Target, a DUF2141 domain-containing protein from Brumimicrobium (possibly a single domain of it): MKSLILILFTTFGLSNQSTLFAQETFDVKVIVTNINSQKGKVRLGIFNSSKTFLDQGKEYKTYSESPDGKTLTFYLNDFTKGEYAISLYHDINSDNKCNLSFLLRPSEPYGFSNNVKLKLFKPDFEDCKVLVDGDKTVRIELVE

Starting antibody Fv: VH: QVQLQQSGADLVRPGASVKLSCTASGFDITKKSMHWVKQRPEQGLEWIGRIDAKDGDTKYAPKFQDKATLTADTSSNTAYLQLSSLTSEDTAVYYCGRSDLNGSWGQGTTLTVSS VL: DIVMTQSQKLMSTSVGDRVSITCKASQIVGKLLAWYQQKPGQSPKPLIYLASTRLTGVPDRFTGSGSGTDFTLTINNVQSDDLADYFCLQTYSSLLTFGAGTKLELK

Here is the predicted structure of the unmutated complex.
């Protein structure tokens, strides 16, 4: 939590000058469970808007880690206060050719924040959202 | 139990506008996207668009961008489909549906546009 | 727009038969494909989502298969109650699109 965006502020009653603050950032720990293969990578996408949620190439942040046992922990930083949604999948064959949506991966284990499952439609951002207003731990169980 | 109750059948003249309703019970529409689908006699299903009732954000199929307006009233837990400049092509059954849940749809509203 | 093609407009069958209804997407949609059943005078009812997952209450004689672009709804041991229109729907794109439908009728 050391990556502050410097925000210069000016205060009048007043002018059109913008106010800038150094924004506090938080750490987010994502614990992925139910990992049943040690092959490939677990790939994680972060979204910060319902308008971009699950759109290919519109992730706010992305991460990848190799599995290490049945549980994998991502240590993420530089999150400002806000609402976020997390999607992830286990790319067992390491065949992610950059920019492919995880939704196009027909047989890979997947997960969403709040453990929302894929249904008739894609999940709504509202169902998957997590408020980050301090350091957070998010637990996501992979769905086969 | 989730239910979507749609407004009753309507008969209107060409050139008019109509506003169809879809009232939800068993869930809060601010938590889901609400979708609308058109079905003309002997034709397939056409997706019109969806609305996120929390912030009023909408998405329309290109065919309906100048025909349909989606709105919601969160206090009455109701989604609306307004159709403008009605023609005989707008004669159809209109369904509302919730994103995510079992794919349950409303019972449909029959709209007839007759000269 | 993603075009969903059901090349079979009408299929004639007999009770007890096995039928397969196909649906092809104009681009990859992964597993985000649903099947709907519509009987005369009724609203469409979903049968299958995620290409192969049956909704609660759908008989196991209905099976879905496929991924990517090519999808099949199979009805084993067809019953007279299965005579209906069947539609596929892709839910990958935010611009949802349906197939034109396949009518299943009794010989």
């Amino acid at each position: 939590m050391k990556s502050l965006i410097l925000i210069l502020f000016t205060t009048f009653g007043l002018s059109n000058q913008s106010t800038l603050f150094a924004q506090e950032t938080f750490d987010v720990k994502v614990i992925v469970t139910n990992i049943n293969s040690q092959k490939g990578k677990v790939r994680l996408g972060i979204f910060n808007s319902s308008k971009t949620f699950l759109d290919q190439g519109k992730e706010y942040k992305t991460y990848s880690e190799s599995p290490d046992g049945k549980t994998l922990t991502f240590y993420l930083n530089d999150f400002t206060k806000g609402e976020y949604a997390i999607s992830l999948y286990h790319d067992i064959n390491s065949d992610n050719k950059c920019n492919l949506s995880f939704l196009l991966r027909p047989s890979e284990p997947y997960g969403f924040s709040n453990n929302v499952k894929l249904k008739l439609f894609k999940p709504d951002f509202e169902d998957c959202k997590v408020l980050v207003d301090g350091d957070k731990t998010v637990r996501i169980e992979l769905v086969e | 139990q989730v239910q979507l109750q749609q407004s009753g059948a309507d008969l209107v003249r060409p050139g008019a506008s109509v506003k169809l309703s879809c009232t939800a019970s068993g869930f809060d529409i601010t938590k889901k996207s609400m979708h609308w689908v058109k079905q003309r006699p002997e034709q397939g299903l056409e997706w019109i668009g969806r609305i996120d009732a929390k912030d009023g954000d909408t998405k329309y199929a290109p065919k309906f961008q100048d025909k349909a307006t989606l709105t919601a009233d969160t206090s009455s837990n109701t989604a609306y489909l307004q159709l403008s400049s009605l023609t005989s092509e707008d004669t159809a059954v209109y369904y509302c549906g919730r994103s995510d849940l079992n794919g349950s749809w409303g019972q449909g509203t029959t709209l007839t546009v007759s000269s | 727009d993603i075009v969903m093609t059901q090349s079979q407009k009408l299929m004639s069958t007999s009770v007890g038969d096995r039928v397969s209804i196909t649906c092809k997407a104009s681009q990859i949609v992964g597993k985000l494909l649903a099947w709907y059943q519509q009987k005369p005078g009724q609203s469409p009812k979903p049968l299958i989502y995620l290409a192969s997952t049956r909704l609660t209450g759908v008989p196991d004689r209905f099976t879905g298969s496929g991924s990517g672009t090519d999808f099949t709804l199979t009805i084993n041991n067809v019953q007279s109650d299965d005579l209906a229109d069947y539609f596929c729907l892709q839910t990958y794109s935010s611009l949802l699109t349906f197939g034109a439908g396949t009518k299943l009728e009794l010989k």

Heavy- and light-chain residues carry the prefixes H: and L: and are numbered sequentially along each chain; target residues have no prefix. All structures and outcomes came from computational prediction, and real binding may differ.

The site centred on the target loop running from L118 to D124 and the adjoining helical residues E126 and D127, flanked by loops around K51 and L104. In the starting model, the light chain covered the hydrophobic residues L103, L104, L118 and L120, and both chains met F121. The heavy chain made mostly polar contacts, including hydrogen bonds to D124 and salt bridges to K51, E126 and D127. Each variant was built on and compared with the working design, the best found up to that point.

Variant 1 carried H:D55N in CDR-H2 and ranked about the same as the starting design. The aspartate had only grazed S50, whereas the similarly shaped, neutral asparagine formed a hydrogen bond to it. H:D52 also ceased to lie close to the like-charged D124. Neither change translated into a predicted gain, and the swap was not kept.

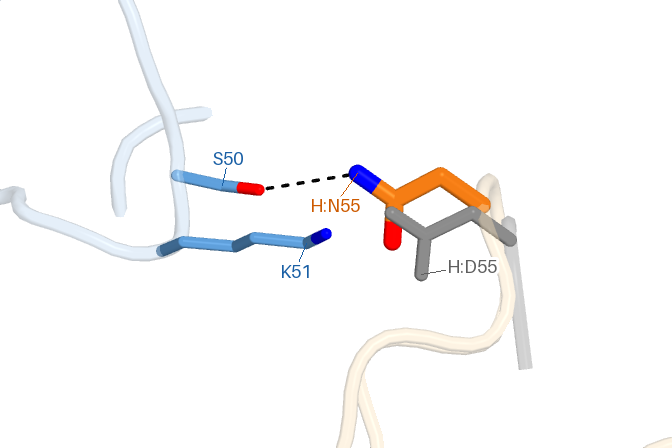
H:D55N is shown with target S50 and K51, with the old side chain in gray, the new one in orange and target residues in blue. The close-ups each come from a single predicted structure, whose polar contacts are dashed; a bond that most other predictions lack is treated as absent in the text.

Variant 2, L:Y92F in CDR-L3, left predicted binding essentially unchanged. Phenylalanine lay against L103 and L104 as tyrosine had, and the hydrogen bond from its backbone to K122 persisted. The hydroxyl therefore appeared dispensable, with the ring and main chain supplying the contacts. Tyrosine was retained.

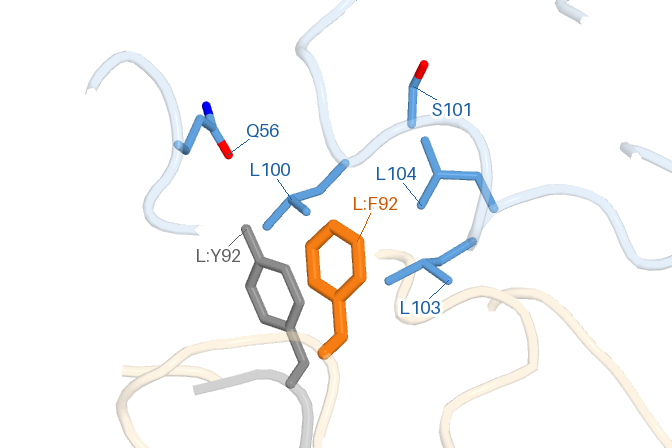
L:Y92F is shown with target Q56, L100, S101, L103 and L104.

In variant 3, H:K54D in CDR-H2 was predicted to impair binding. The lysine had rested against E126 and formed a salt bridge with it, despite lying near the positive K129. Aspartate lost both contacts with E126 and placed a negative charge beside it. Turning attraction into repulsion probably explained the decline, and the lysine stayed.

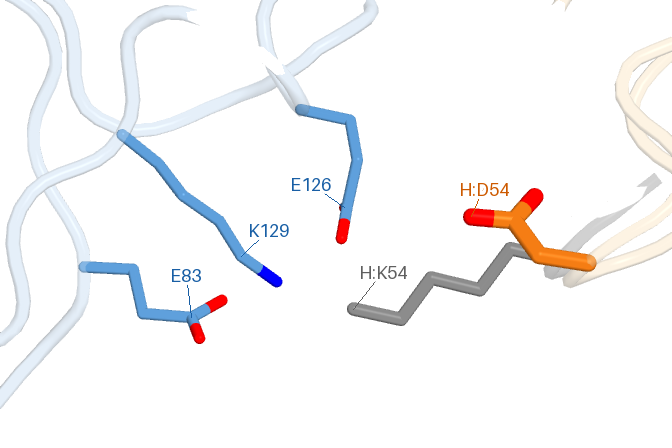
H:K54D is shown with target E83, E126 and K129.

Variant 4 combined L:L32D in CDR-L1 with L:L50I in CDR-L2 and was expected to be a much weaker binder. The two leucines had contacted L103 and L118, respectively, but the variant could not be placed reliably on the target. A carboxylate would suit that hydrophobic surface poorly, and isoleucine's branching near the backbone might also have disturbed the fit. The effects could not be separated, and both swaps were discarded.

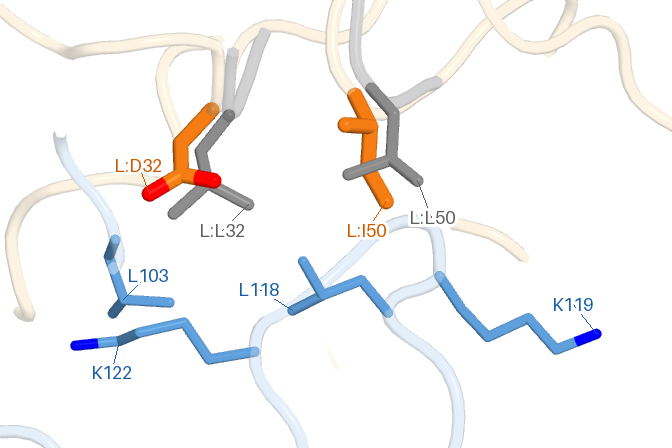
L:L32D and L:L50I are laid onto the earlier design's pose, with target L103, L118, K119 and K122.

Variant 5, with H:T30Y and H:K32A in CDR-H1, ranked worse. The threonine had made only marginal contact with E126, while the lysine had formed a salt bridge with D127. Neither replacement engaged the target consistently. Loss of the salt bridge was the more obvious explanation, although the tyrosine may have contributed, and neither swap was carried forward.

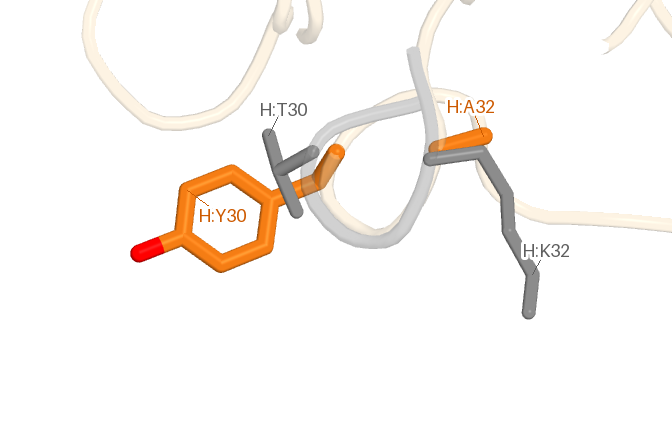
H:T30Y and H:K32A are shown with the old binder laid onto the new pose, with no target residue close enough to be drawn.

Variant 6 introduced H:L101E in CDR-H3, which was predicted to improve binding. The leucine had made no lasting contact with the target, whereas glutamate settled against K119. No salt bridge was evident, but a negative side chain beside this lysine plausibly offered favorable electrostatics as well as packing. Although L:T91 lost its contact with F121, this variant became the working design.

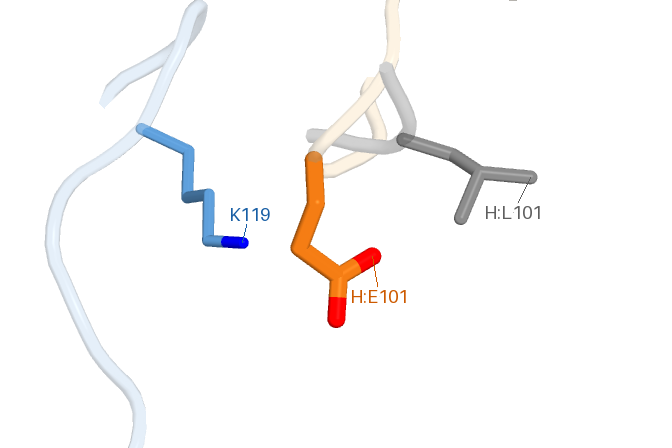
H:L101E is shown with target K119.

Variant 7 changed the same position with H:E101Y and was predicted to diminish binding. Tyrosine also lay against K119. Elsewhere, L:I28 gained a contact with L104, and H:K54 lost a salt bridge that it made with E83 in the working design. Since glutamate outranked both leucine and tyrosine, its charge seemed to matter more than contact with K119 alone, and it was retained.

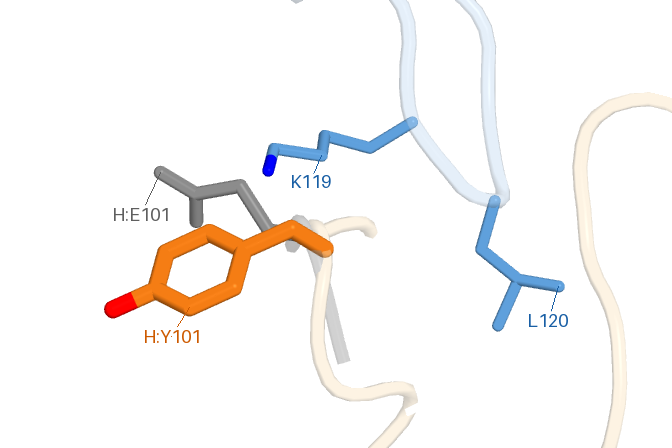
H:E101Y is shown with target K119 and L120.

Variant 8 paired H:D52Y in CDR-H2 with L:T91Y in CDR-L3 and ranked level with the working design. H:Y52 replaced a negative charge near D124 with a ring that contacted S50, D124 and E126 and hydrogen-bonded to E126. L:Y91 lay against K119, L120 and F121, exchanging threonine's hydrogen bond to the L120 backbone for one to the K119 backbone. Salt bridges appeared from H:K31 to E126 and from H:K59 to D55, and L:P46 reached L120. However, H:K54 lost E83, and L:L32 lost L103 and K122. These gains and losses may have offset each other, and the pair was not adopted.

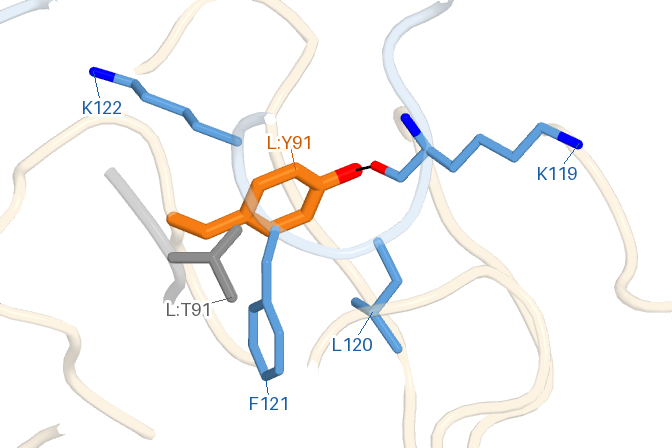
L:T91Y is shown with target K119, L120, F121 and K122.

In variant 9, H:S99Y and H:G103L, both in CDR-H3, were predicted to impair binding severely. The serine had touched F121 and hydrogen-bonded to D124; tyrosine kept the F121 contact but bonded to the K122 backbone instead. Leucine reached L120, where glycine had made no regular contact. Meanwhile, H:S33 lost its hydrogen bond to D124, and H:K54 lost its packing against E126 and its bridge to E83. The added bulk may have displaced the heavy chain from these acidic residues. Both swaps were rejected.

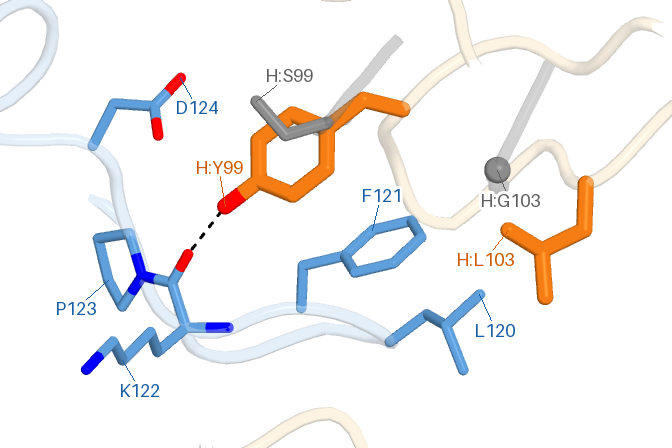
H:S99Y and H:G103L are shown with target L120, F121, K122, P123 and D124.

Variant 10, H:K31R with H:S33R in CDR-H1, made no appreciable difference to predicted binding. Like the lysine before it, H:R31 only skirted D124, E126 and D127. H:R33 gave up serine's hydrogen bond to D124 and formed one to the S50 backbone. Neither arginine formed a salt bridge despite the nearby carboxylates, and the working design stood.

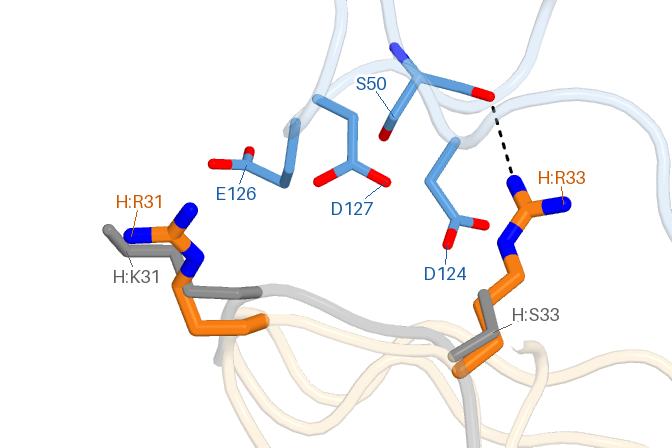
H:K31R and H:S33R are shown with target S50, D124, E126 and D127.

Variant 11 carried H:S99L and the CDR-L1 swap L:G30L, and it ranked far worse. No dependable pose was obtained, so the new contacts were unknown. Leucine at H:99 could not reproduce the serine's hydrogen bond and may have crowded F121 and D124. The glycine at L:30 had lain at the fringe of L103 and L104, and replacing it could have strained the loop. Neither swap was kept.

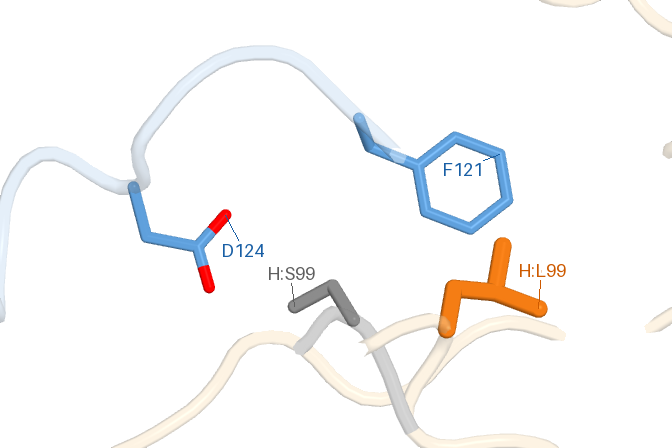
H:S99L is shown with target F121 and D124.

Variant 12, combining H:S99E with L:L96V in CDR-L3, was expected to be a weaker binder. Both new residues still touched F121, but glutamate replaced the hydrogen bond to D124 with a close approach of like charges. The salt bridges from H:K54 to E83 and from H:D57 to K51 also disappeared. Repulsion from D124 was a plausible cause, though the shorter valine may have covered F121 less well. The pair was set aside.

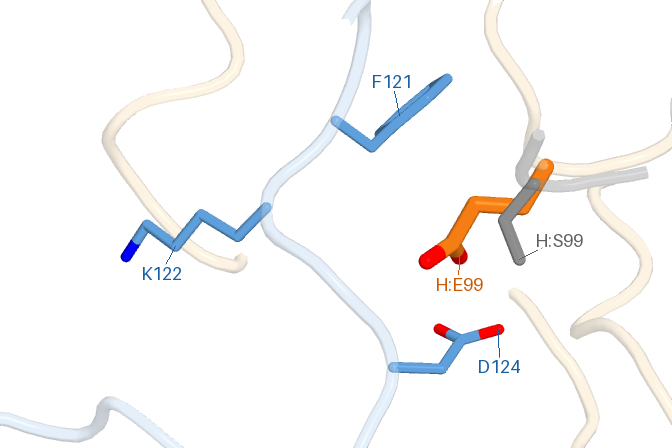
H:S99E is shown with target F121, K122 and D124.

Variant 13 brought together H:G103K and L:L32R, which were predicted to diminish binding sharply. The glycine had not engaged the target consistently, while the leucine had contacted L103 and K122. The resulting pose was too uncertain to interpret. Arginine would have put a positive charge near K122 and a hydrophobic patch, and lysine might not have fitted in place of glycine. Both were dropped.

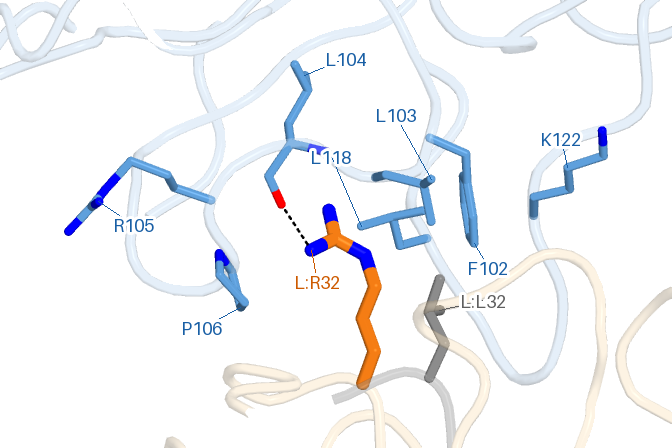
L:L32R is shown with target F102, L103, L104, R105, P106, L118 and K122.

In variant 14, H:H35F in CDR-H1 and H:D57V in CDR-H2 were together predicted to boost binding. Phenylalanine preserved histidine's contact with F121 using a more hydrophobic ring. Valine gave up the salt bridge to K51 and packed against that lysine instead. H:K59 gained a salt bridge to D55, and L:P46 met L120. The hydrogen bonds from H:S99 to D124 and from L:T91 to the L120 backbone were lost, as was the bridge from H:K54 to E83. Better nonpolar packing may have outweighed these losses, but neither swap was tested alone. Both were adopted.

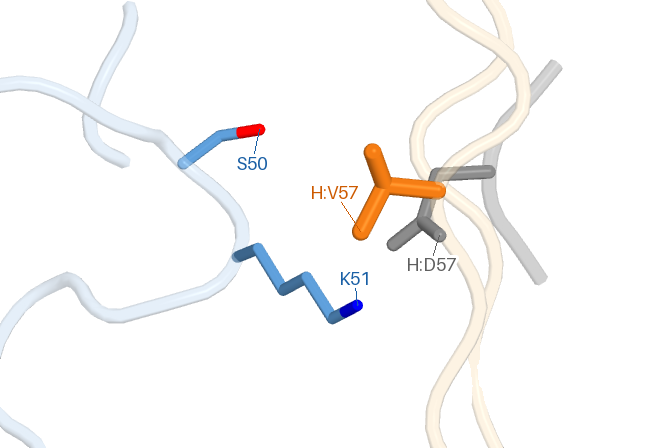
H:D57V is shown with target S50 and K51.

Variant 14, carrying H:H35F, H:D57V and H:L101E, was the best design overall. It ranked far better than the start, and its interface was predicted with moderate confidence.

Final Fv: VH: QVQLQQSGADLVRPGASVKLSCTASGFDITKKSMFWVKQRPEQGLEWIGRIDAKDGVTKYAPKFQDKATLTADTSSNTAYLQLSSLTSEDTAVYYCGRSDENGSWGQGTTLTVSS VL: DIVMTQSQKLMSTSVGDRVSITCKASQIVGKLLAWYQQKPGQSPKPLIYLASTRLTGVPDRFTGSGSGTDFTLTINNVQSDDLADYFCLQTYSSLLTFGAGTKLELK

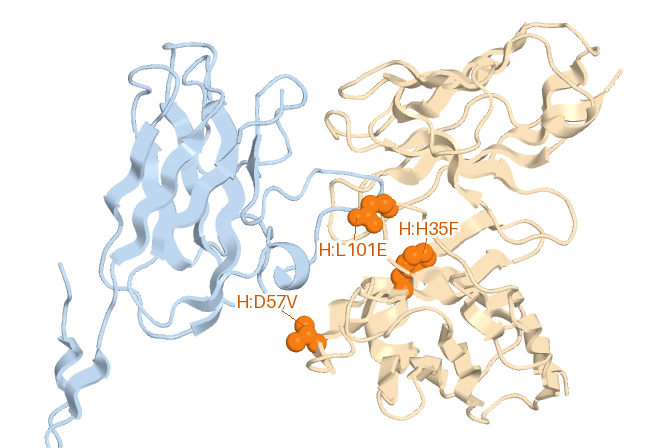
The final complex is shown with the target in pale blue, the binder in pale orange and side chains that differ from the start as orange spheres.

Overall, the predictions favored a hydrophobic centre with matched charges around it. F121 was enclosed by H:F35, H:S99 and L:L96, and L120 by L:Y36, L:P46 and L:Y49. L:L50 covered L118, and either tyrosine or phenylalanine at L:92 served against L104. The acidic face was met by H:K32 at D124 and D127, H:R50 and H:S33 at D124, and H:K54 at E126. On the other side of the charge pattern, K119 favored glutamate at H:101 and target D55 paired with H:K59, while K51 accepted nonpolar packing from H:V57.

The clearest changes to avoid were an acid at H:54 and a return to leucine or a move to tyrosine at H:101. The predictions also disfavored larger residues at H:99 and H:103, charged residues at L:32 and removal of the lysine at H:32, although each was tested only alongside another swap. Small side chains at H:99 and H:103 and a hydrophobic one at L:32 remained the best-supported choices.